# Fitting a minibinder to molybdopterin-guanine dinucleotide biosynthesis protein B

The surface this binder covers is made mostly of loops, with a few strands and the edge of a helix alongside. It mixes aromatic and charged side chains with glycines and serines that leave the backbone accessible. It belongs to molybdopterin-guanine dinucleotide biosynthesis protein B from a Deltaproteobacteria bacterium, and the sequence shown may be one domain of that protein.

Target: MVTTRPPILLLAGYSSSGKTTLLEQILSGLTARGYRVATVKHTSKAVRMDEEGKDSWRHREAGAVATFLVAANGVAAYMEKDEKTGPDTLSPLCPEGTDLLLVEGFKGISGHPRIEVFGEGAEVTAPGPETILRVTAHDDLADHGNGIYSRDEVDGVVEAIAEKLLGG

Starting binder, 77 residues: SPNFTPKERALQAKYRKMHEELKEDLPAAGDLYFLKDVLIDVRQIRNGHKKYLPGDKELQAKFDQLVAEVEERIAAR

Computed backbone of the complex, before any changes:
């Protein structure tokens, strides 16, 4: 029986801190190293889940609590959310062989390692108990001995993630 | 009222924009996880503002009010 889930890594930062761009760079770097990475994005905004009038949209409008669109090239899923929906309930849904679930948001949960991201004008604060790295917009604040990287050092951040969480 | 230097006024503008963005991110019916995320952000930014602009009492009050609003919504859940 395979019951493994990918480790969960949170990317925590204020919305204007550049964390989305950093997440994209980390994802690209990990993928280039052969890791299989899934992602979660937490947003406050109501977003259009699919295109109005498509079959999947029609299923949802008719009251489906979940709609799975299985296509030749992949799967899209549109699911009802409840109060428990988050990284721990989404992690088991990752494809087999996923190496990491990289999460933008959910920084108020505990029990998972995190990267803290600091934008321009932000002081790099002391790490919390679950913080594995801190990333700053200010090159002069980098201090690798204390796990602080600049935004320009994405390869170093990717390497540190692989070493600390992925065995390599 | 206190006089602010041009550098301080620029920083005030940044924090005022951050306050507006945080207020826009606060949904009327948001889930508990999201409310906790917002609370962490508002507290962190309020603390930074207080540290770097201690004389900016008007914006301090706005951040304090926003913290209280988010705390109240969390408590109501």
């Amino acid at each position: 029986m395979v019951t493994t889930r990918p480790p969960i890594l949170l990317l925590a930062g204020y919305s204007s801190s550049g964390k989305t761009t950093l997440l994209e760079q980390i994802l690209s770097g990990l993928t280039a190293r052969g890791y299989r990475v899934a992602t979660v994005k937490h947003t406050s905004k109501a977003v259009r889940m699919d295109e109005e009038g498509k079959d999947s949209w029609r299923h949802r409008e008719a009251g489906a609590v979940a709609t799975f669109l299985v296509a030749a090239n992949g799967v899209a899923a549109y699911m009802e959310k409840d109060e428990k929906t988050g990284p721990d309930t989404l992690s088991p849904l990752c494809p087999e062989g996923t190496d990491l679930l990289l999460v933008e948001g959910f920084k108020g949960i505990s029990g998972h390692p995190r990267i803290e991201v600091f934008g321009e004008g932000a002081e790099v604060t002391a790490p919390g108990p679950e913080t594995i790295l801190r990333v700053t917009a200010h090159d002069d604040l980098a201090d690798h001995g204390n796990g602080i990287y600049s935004r320009d050092e994405v390869d170093g951040v990717v390497e540190a993630i692989a070493e600390k969480l992925l065995g390599g | 009222s206190p006089n602010f230097t041009p550098k301080e006024r620029a920083l005030q503008a940044k924090y005022r924009k951050m306050h507006e963005e945080l207020k826009e991110d606060l949904p009327a019916a948001g889930d508990l996880y999201f409310l906790k995320d917002v609370l962490i952000d508002v507290r962190q930014i309020r603390n930074g503002h207080k540290k770097y602009l201690p004389g900016d009492k008007e914006l301090q009050a706005k951040f304090d009010q926003l913290v209280a609003e988010v705390e109240e919504r969390i408590a109501a859940r």

All structures and outcomes here are computer predictions, and none has been checked by experiment. Each variant is built on the best design so far, called the template, and compared with it. Swaps are always in the binder.

## L22Y/P27E/I45V/Y52M

With two swaps in helix 1 (L22Y/P27E) and two in helix 2 (I45V/Y52M), this variant ranks about level with the start. Neither design settles reliably on the target, so there are no contacts to compare, and the start remains the template.

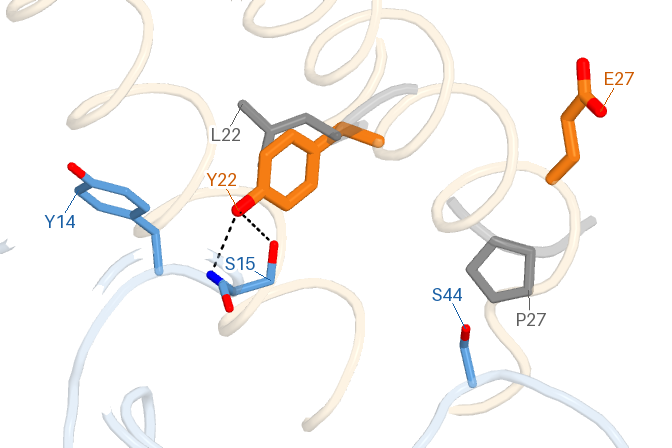
L22Y/P27E near target Tyr14, Ser15 and Ser44, with old side chains in gray, new ones in orange and target residues in blue. Dashes in these pictures mark polar contacts in a single prediction; the discussion ignores those that don't recur across predictions.

## D31N/F34R/D37S/I45F

Combining D31N in a loop with F34R/D37S/I45F in helix 2 weakens predicted binding. The binder loses two negative charges and gains a positive one, but its placement is too uncertain to blame any particular swap.

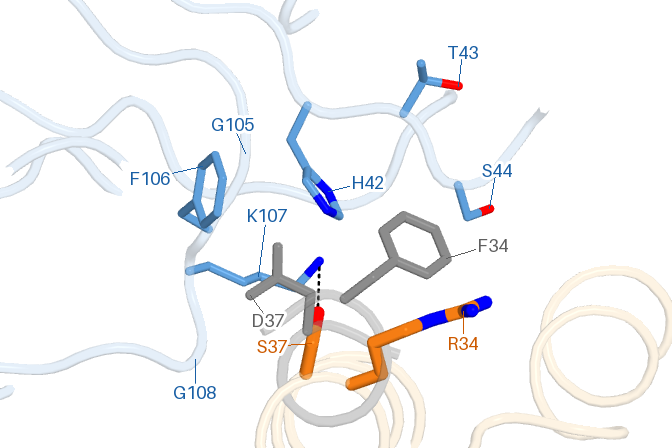
D37S and F34R with target His42, Ser44, Phe106 and Lys107.

## D25N/I45V

D25N in helix 1 and I45V in helix 2 leave the ranking essentially unchanged. Neutralizing an acid and trimming a methyl group still yields no dependable pose.

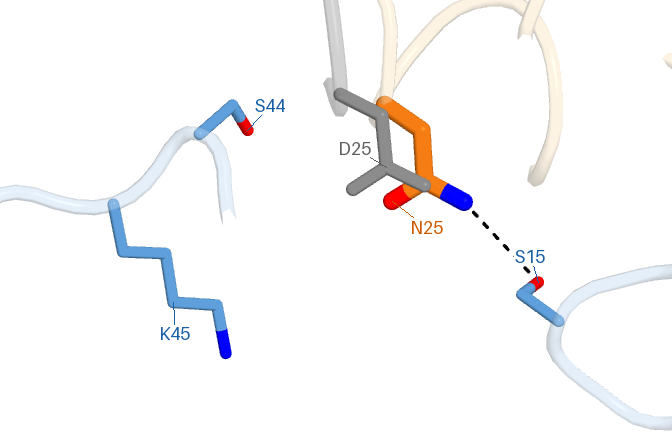
D25N with target Ser15, Ser44 and Lys45.

## E21A/Y33L/F34L/Y52I

E21A in helix 1, joined by Y33L/F34L/Y52I in helix 2, ranks worse. Three aromatic rings give way to aliphatic side chains, though the docking remains too doubtful to say whether that is the cause.

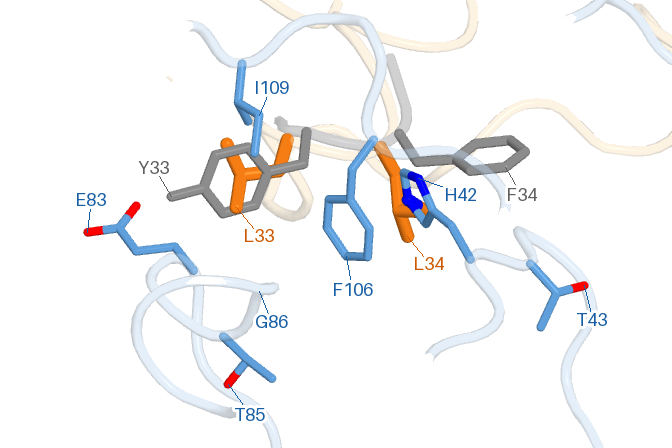
Y33L and F34L with target His42, Thr43, Phe106 and Ile109.

## D31Q

Predicted binding is weaker with the loop swap D31Q. The position may prefer a negative charge to a neutral amide, but no reliable pose identifies a partner for it.

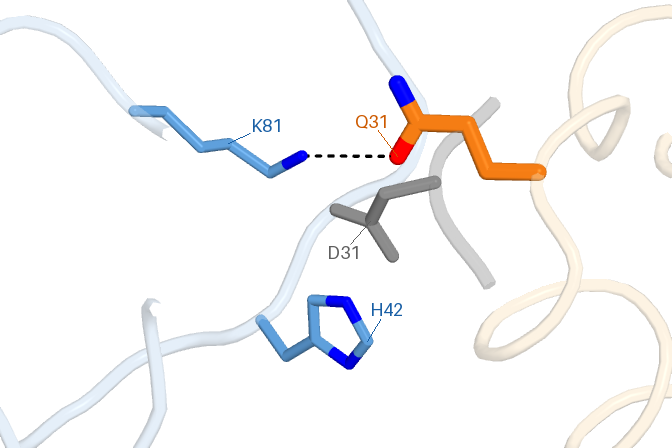
D31Q with target His42 and Lys81.

## L53A

L53A, in the loop after helix 2, ranks better and becomes the template. The binder now takes a definite position on the target, yet Ala53 makes no consistent contact. The benefit is presumably indirect, and the contacts do not explain it.

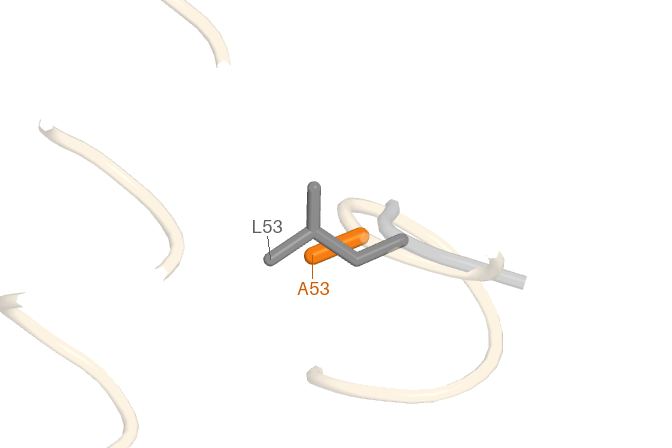
L53A, with the old binder laid onto the new pose and no target residue close enough to draw.

## I40Y

I40Y in helix 2 strengthens predicted binding and is carried forward. Ile40 rested against target Lys107. Tyr40 keeps that contact, reaches target Ala12 and Gly13, and hydrogen-bonds to target Glu116. A long ring with a polar tip seems well suited to a spot offering both nonpolar surface and a carboxylate.

The wider interface shifts too. Binder Gln44 gains hydrogen bonds to the backbone of target Tyr14 and Val117, while binder Met18, Glu21 and Pro27 let go of target Gly121, Ser16 and Ser44, respectively.

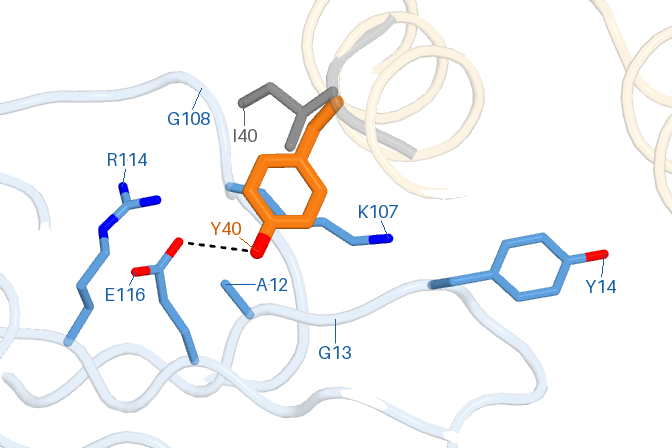
I40Y with target Ala12, Gly13, Lys107 and Glu116.

## Y33L

Y33L in helix 2 makes no real difference to the ranking, so the template stays. Tyr33 lies against target Phe106 and Ile109, whereas leucine reaches only Phe106. Binder Asp37 also loses its hydrogen bond to the backbone of target Phe106. The aromatic ring appears dispensable.

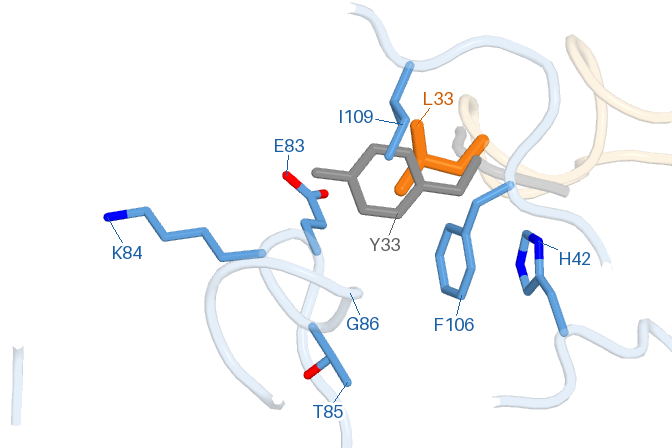
Y33L with target His42, Phe106 and Ile109.

## S1G/L22I/Y33S/Y52Q

This variant, with S1G at the N-terminus, L22I in helix 1 and Y33S/Y52Q in helix 2, ranks far worse. Position 1 has no lasting contact either way. Ile22 loses the contact Leu22 had with target Tyr14, and Gln52 only grazes target Gly121, where Tyr52 lay against both Gly121 and Glu123. Ser33 gives up target Ile109, keeps Phe106 and hydrogen-bonds to His42.

Binder Gln44 also loses its bonds to the target backbone. With so many simultaneous changes, the drop cannot be pinned on one swap.

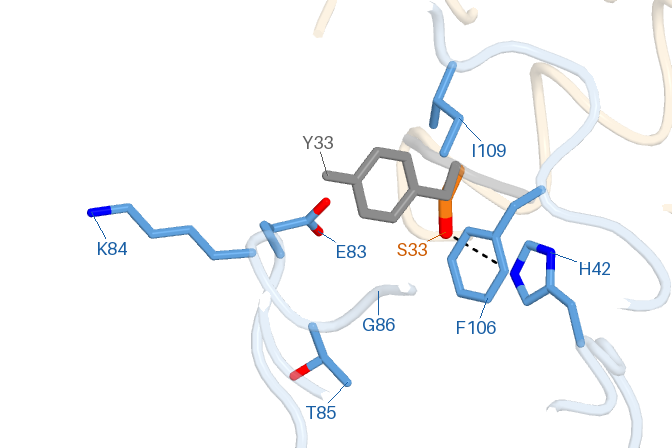
Y33S with target His42, Phe106 and Ile109.

## F34R

On its own, F34R in helix 2 gives weaker predicted binding. Phe34 nestles against target His42 and Ser44. Arginine stays beside Ser44 and hydrogen-bonds to its backbone, but leaves His42. The new bond probably cannot repay the loss of a flat ring against the histidine.

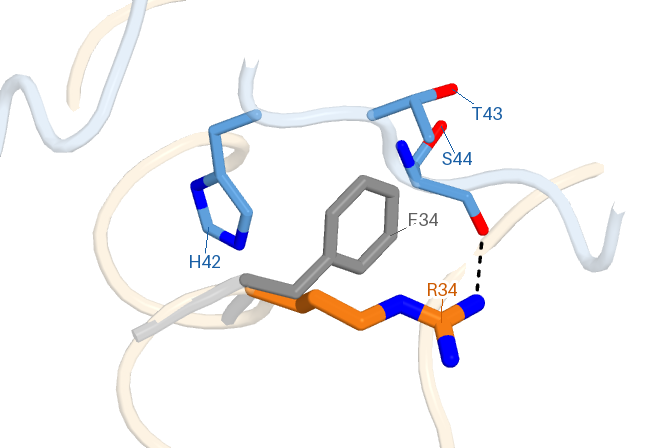
F34R with target His42, Thr43 and Ser44.

## Y52L

The binder ranks worse with Y52L, late in helix 2. Tyrosine covers target Gly121 and Glu123, while leucine holds no steady contact, and binder Met18 moves from target Tyr14 to Gly121. The ring's reach seems to matter more here than hydrophobicity alone.

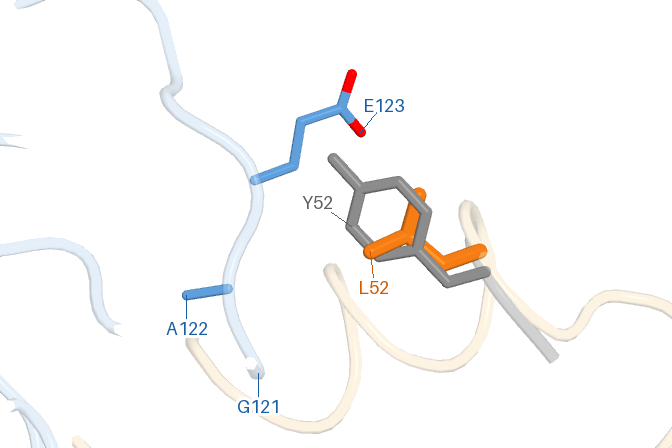
Y52L with target Gly121, Ala122 and Glu123.

## H49Y

H49Y, also in helix 2, lowers the ranking. His49 just brushes target Gly121, and Tyr49 finds no regular partner. So small a change in contacts does little to explain the result.

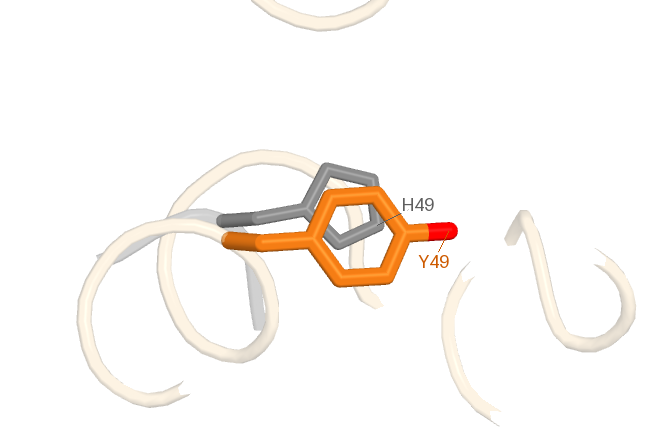
H49Y, with no target residue close enough to draw.

## Y33S

Tried alone in helix 2, Y33S ranks better and becomes the template. Serine gives up tyrosine's contact with target Ile109, stays against Phe106 and adds a hydrogen bond to His42. Binder Phe34 also gains contact with target Lys81.

Since leucine changed little here, the gain plausibly comes from a small, well-placed hydroxyl rather than simply from removing the ring. This swap was also part of S1G/L22I/Y33S/Y52Q, showing how a poorly ranked combination can hide a useful change.

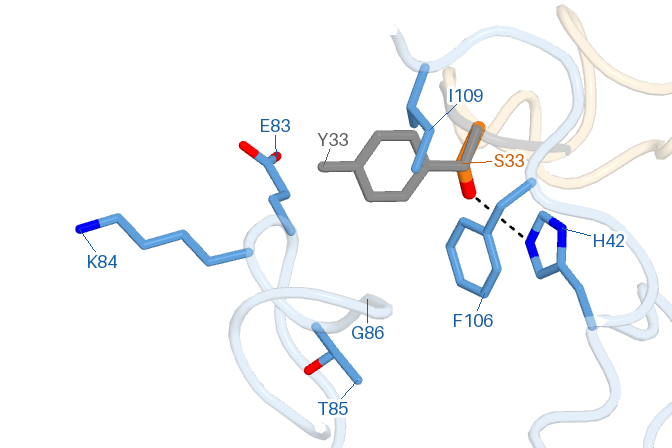
Y33S alongside target His42, Phe106 and Ile109.

## K14N/M18Y/D37E/Y40S

Predicted binding is far weaker with K14N/M18Y in helix 1 and D37E/Y40S in helix 2, and the pose becomes unreliable again. In the template, binder Lys14 forms a salt bridge with target Glu120, and binder Met18 touches target Tyr14. Binder Asp37 hydrogen-bonds to target His42 and to the backbone of Phe106 and Lys107, while binder Tyr40 spans target Ala12, Gly13, Lys107 and Glu116.

Disturbing the closely fitted Asp37 and Tyr40 is a likely cause, although this variant cannot separate the four swaps.

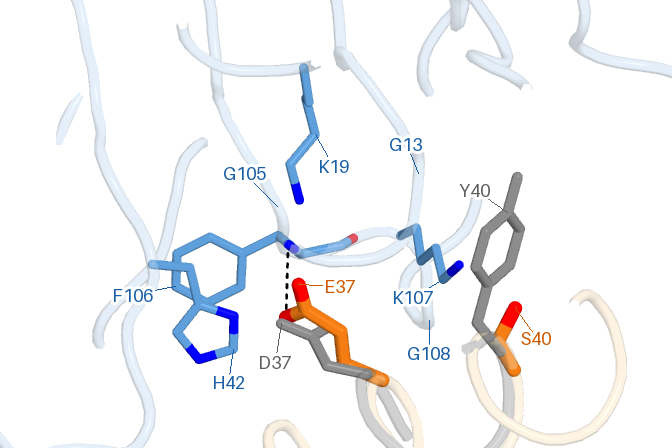
D37E and Y40S with target Gly13, His42, Phe106 and Lys107.

## D25E

D25E in helix 1 ranks about the same and is not kept. The longer glutamate hydrogen-bonds to target Ser15, where aspartate had no stable contact, while binder Phe34 loses touch with target Lys81. An added hydrogen bond does not guarantee a gain.

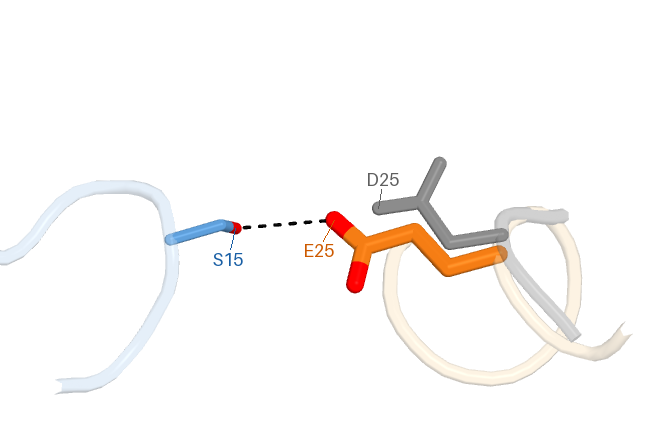
D25E with target Ser15.

## D41E

Lengthening an acid in helix 2, D41E, weakens predicted binding. Both side chains sit against target Tyr14 and form a salt bridge with Lys107, and glutamate also leans on that lysine. No lost contact explains the drop. Perhaps aspartate already fits the distance, making extra flexibility a cost.

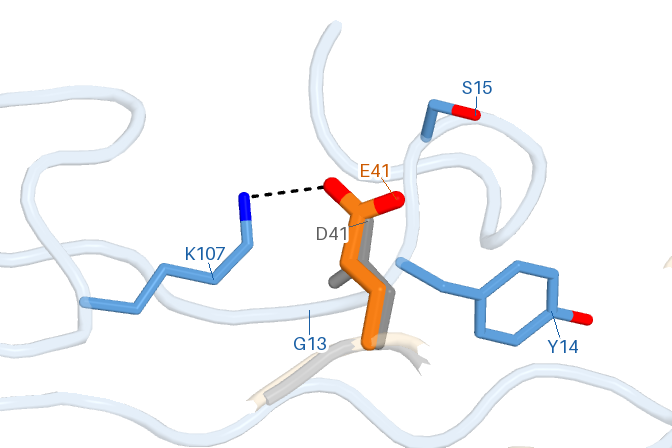
D41E with target Gly13, Tyr14, Ser15 and Lys107.

## D31E/K36E

D31E in the loop and K36E in helix 2 together rank better, and both enter the template. Glu31 keeps aspartate's salt bridge with target Lys81 and now touches target Glu83, despite their like charges. Position 36 lies against target Gly108 before and after, and binder Phe34 loses its contact with target Lys81.

A more negative binder may suit the nearby target Lys81 and Lys107, but neither swap is tested alone.

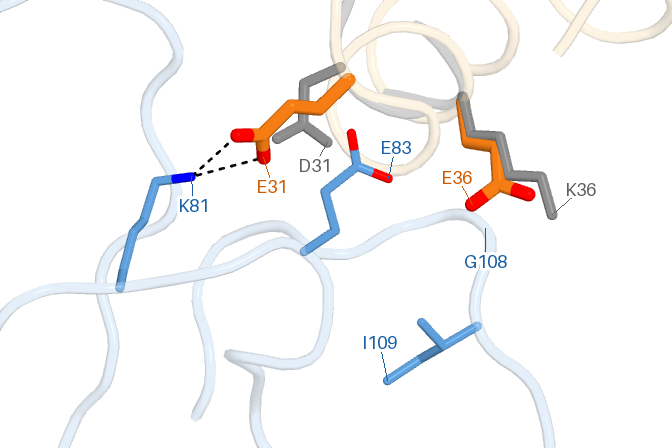
D31E and K36E with target Lys81, Glu83, Gly108 and Ile109.

## K14M/H19F/D25E/N47G

K14M/H19F/D25E in helix 1, with N47G in helix 2, gives stronger predicted binding, and all four are kept. Binder Lys14 has no steady partner in this template, and methionine only skims target Gly121. Position 19 stays out of regular contact, while Glu25 again hydrogen-bonds to target Ser15. Asn47 lightly touched target Glu123 and Thr125, and glycine grazes only Glu123. Binder Tyr52 gains contact with target His138.

D25E alone made no difference on the previous template, and the contacts do not single out a source for this gain.

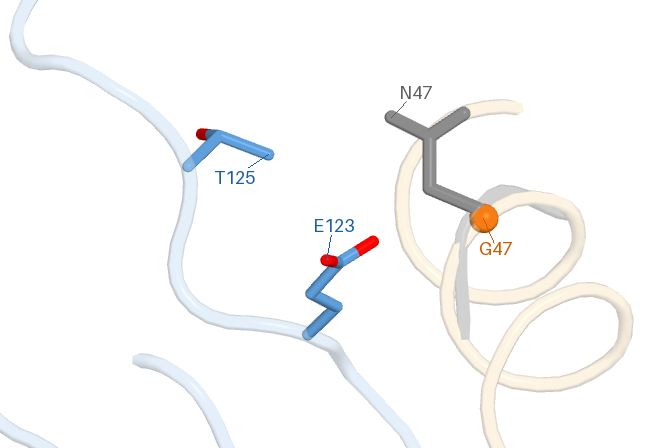
N47G with target Glu123 and Thr125.

## The final design

That last variant is the best overall. It carries K14M/H19F/D25E/D31E/Y33S/K36E/I40Y/N47G/L53A, ranks far better than the start and has a confidently predicted interface.

Final binder: SPNFTPKERALQAMYRKMFEELKEELPAAGELSFLEDVLYDVRQIRGGHKKYAPGDKELQAKFDQLVAEVEERIAAR

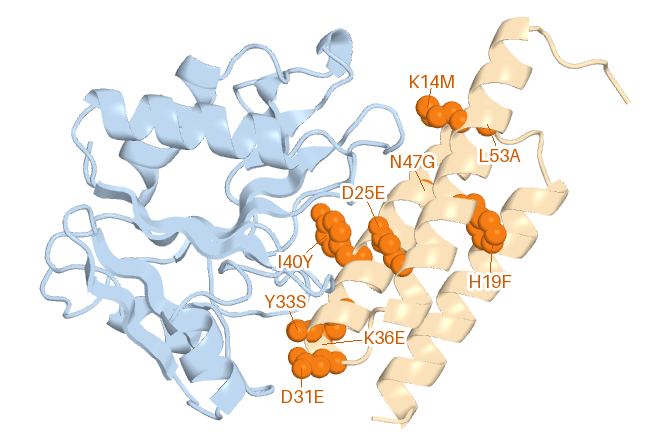
The final complex, with the target in pale blue, the binder in pale orange and side chains that differ from the start as orange spheres.

## What this target wants

The predictions favor an interface carried by binder helix 2. At its center, Tyr40 reaches target Glu116, and the short acids Asp37 and Asp41 flank target Lys107, with Asp37 bonding to the backbone and Asp41 pairing with the charge. Binder Gln44, never swapped, bonds to the backbone of target Tyr14 and Val117. Target Tyr14 is further enclosed by binder Met18, Asp41 and Ile45.

Beside target His42, the models prefer a small hydroxyl at binder position 33 and an aromatic ring at 34. An acid at binder position 31 pairs with target Lys81, and binder Arg77 pairs with target Glu83. At the other end, binder Tyr52 reaches target Glu123 and His138. Alanine is favored over leucine at binder position 53, for reasons the contacts leave open.

The predictions argue against replacing the rings at binder positions 34 and 52 with arginine and leucine, respectively, lengthening Asp41, putting glutamine at 31 or placing tyrosine at 49. Changing Asp37 and Tyr40 also looks risky, though that evidence comes mainly from combined swaps.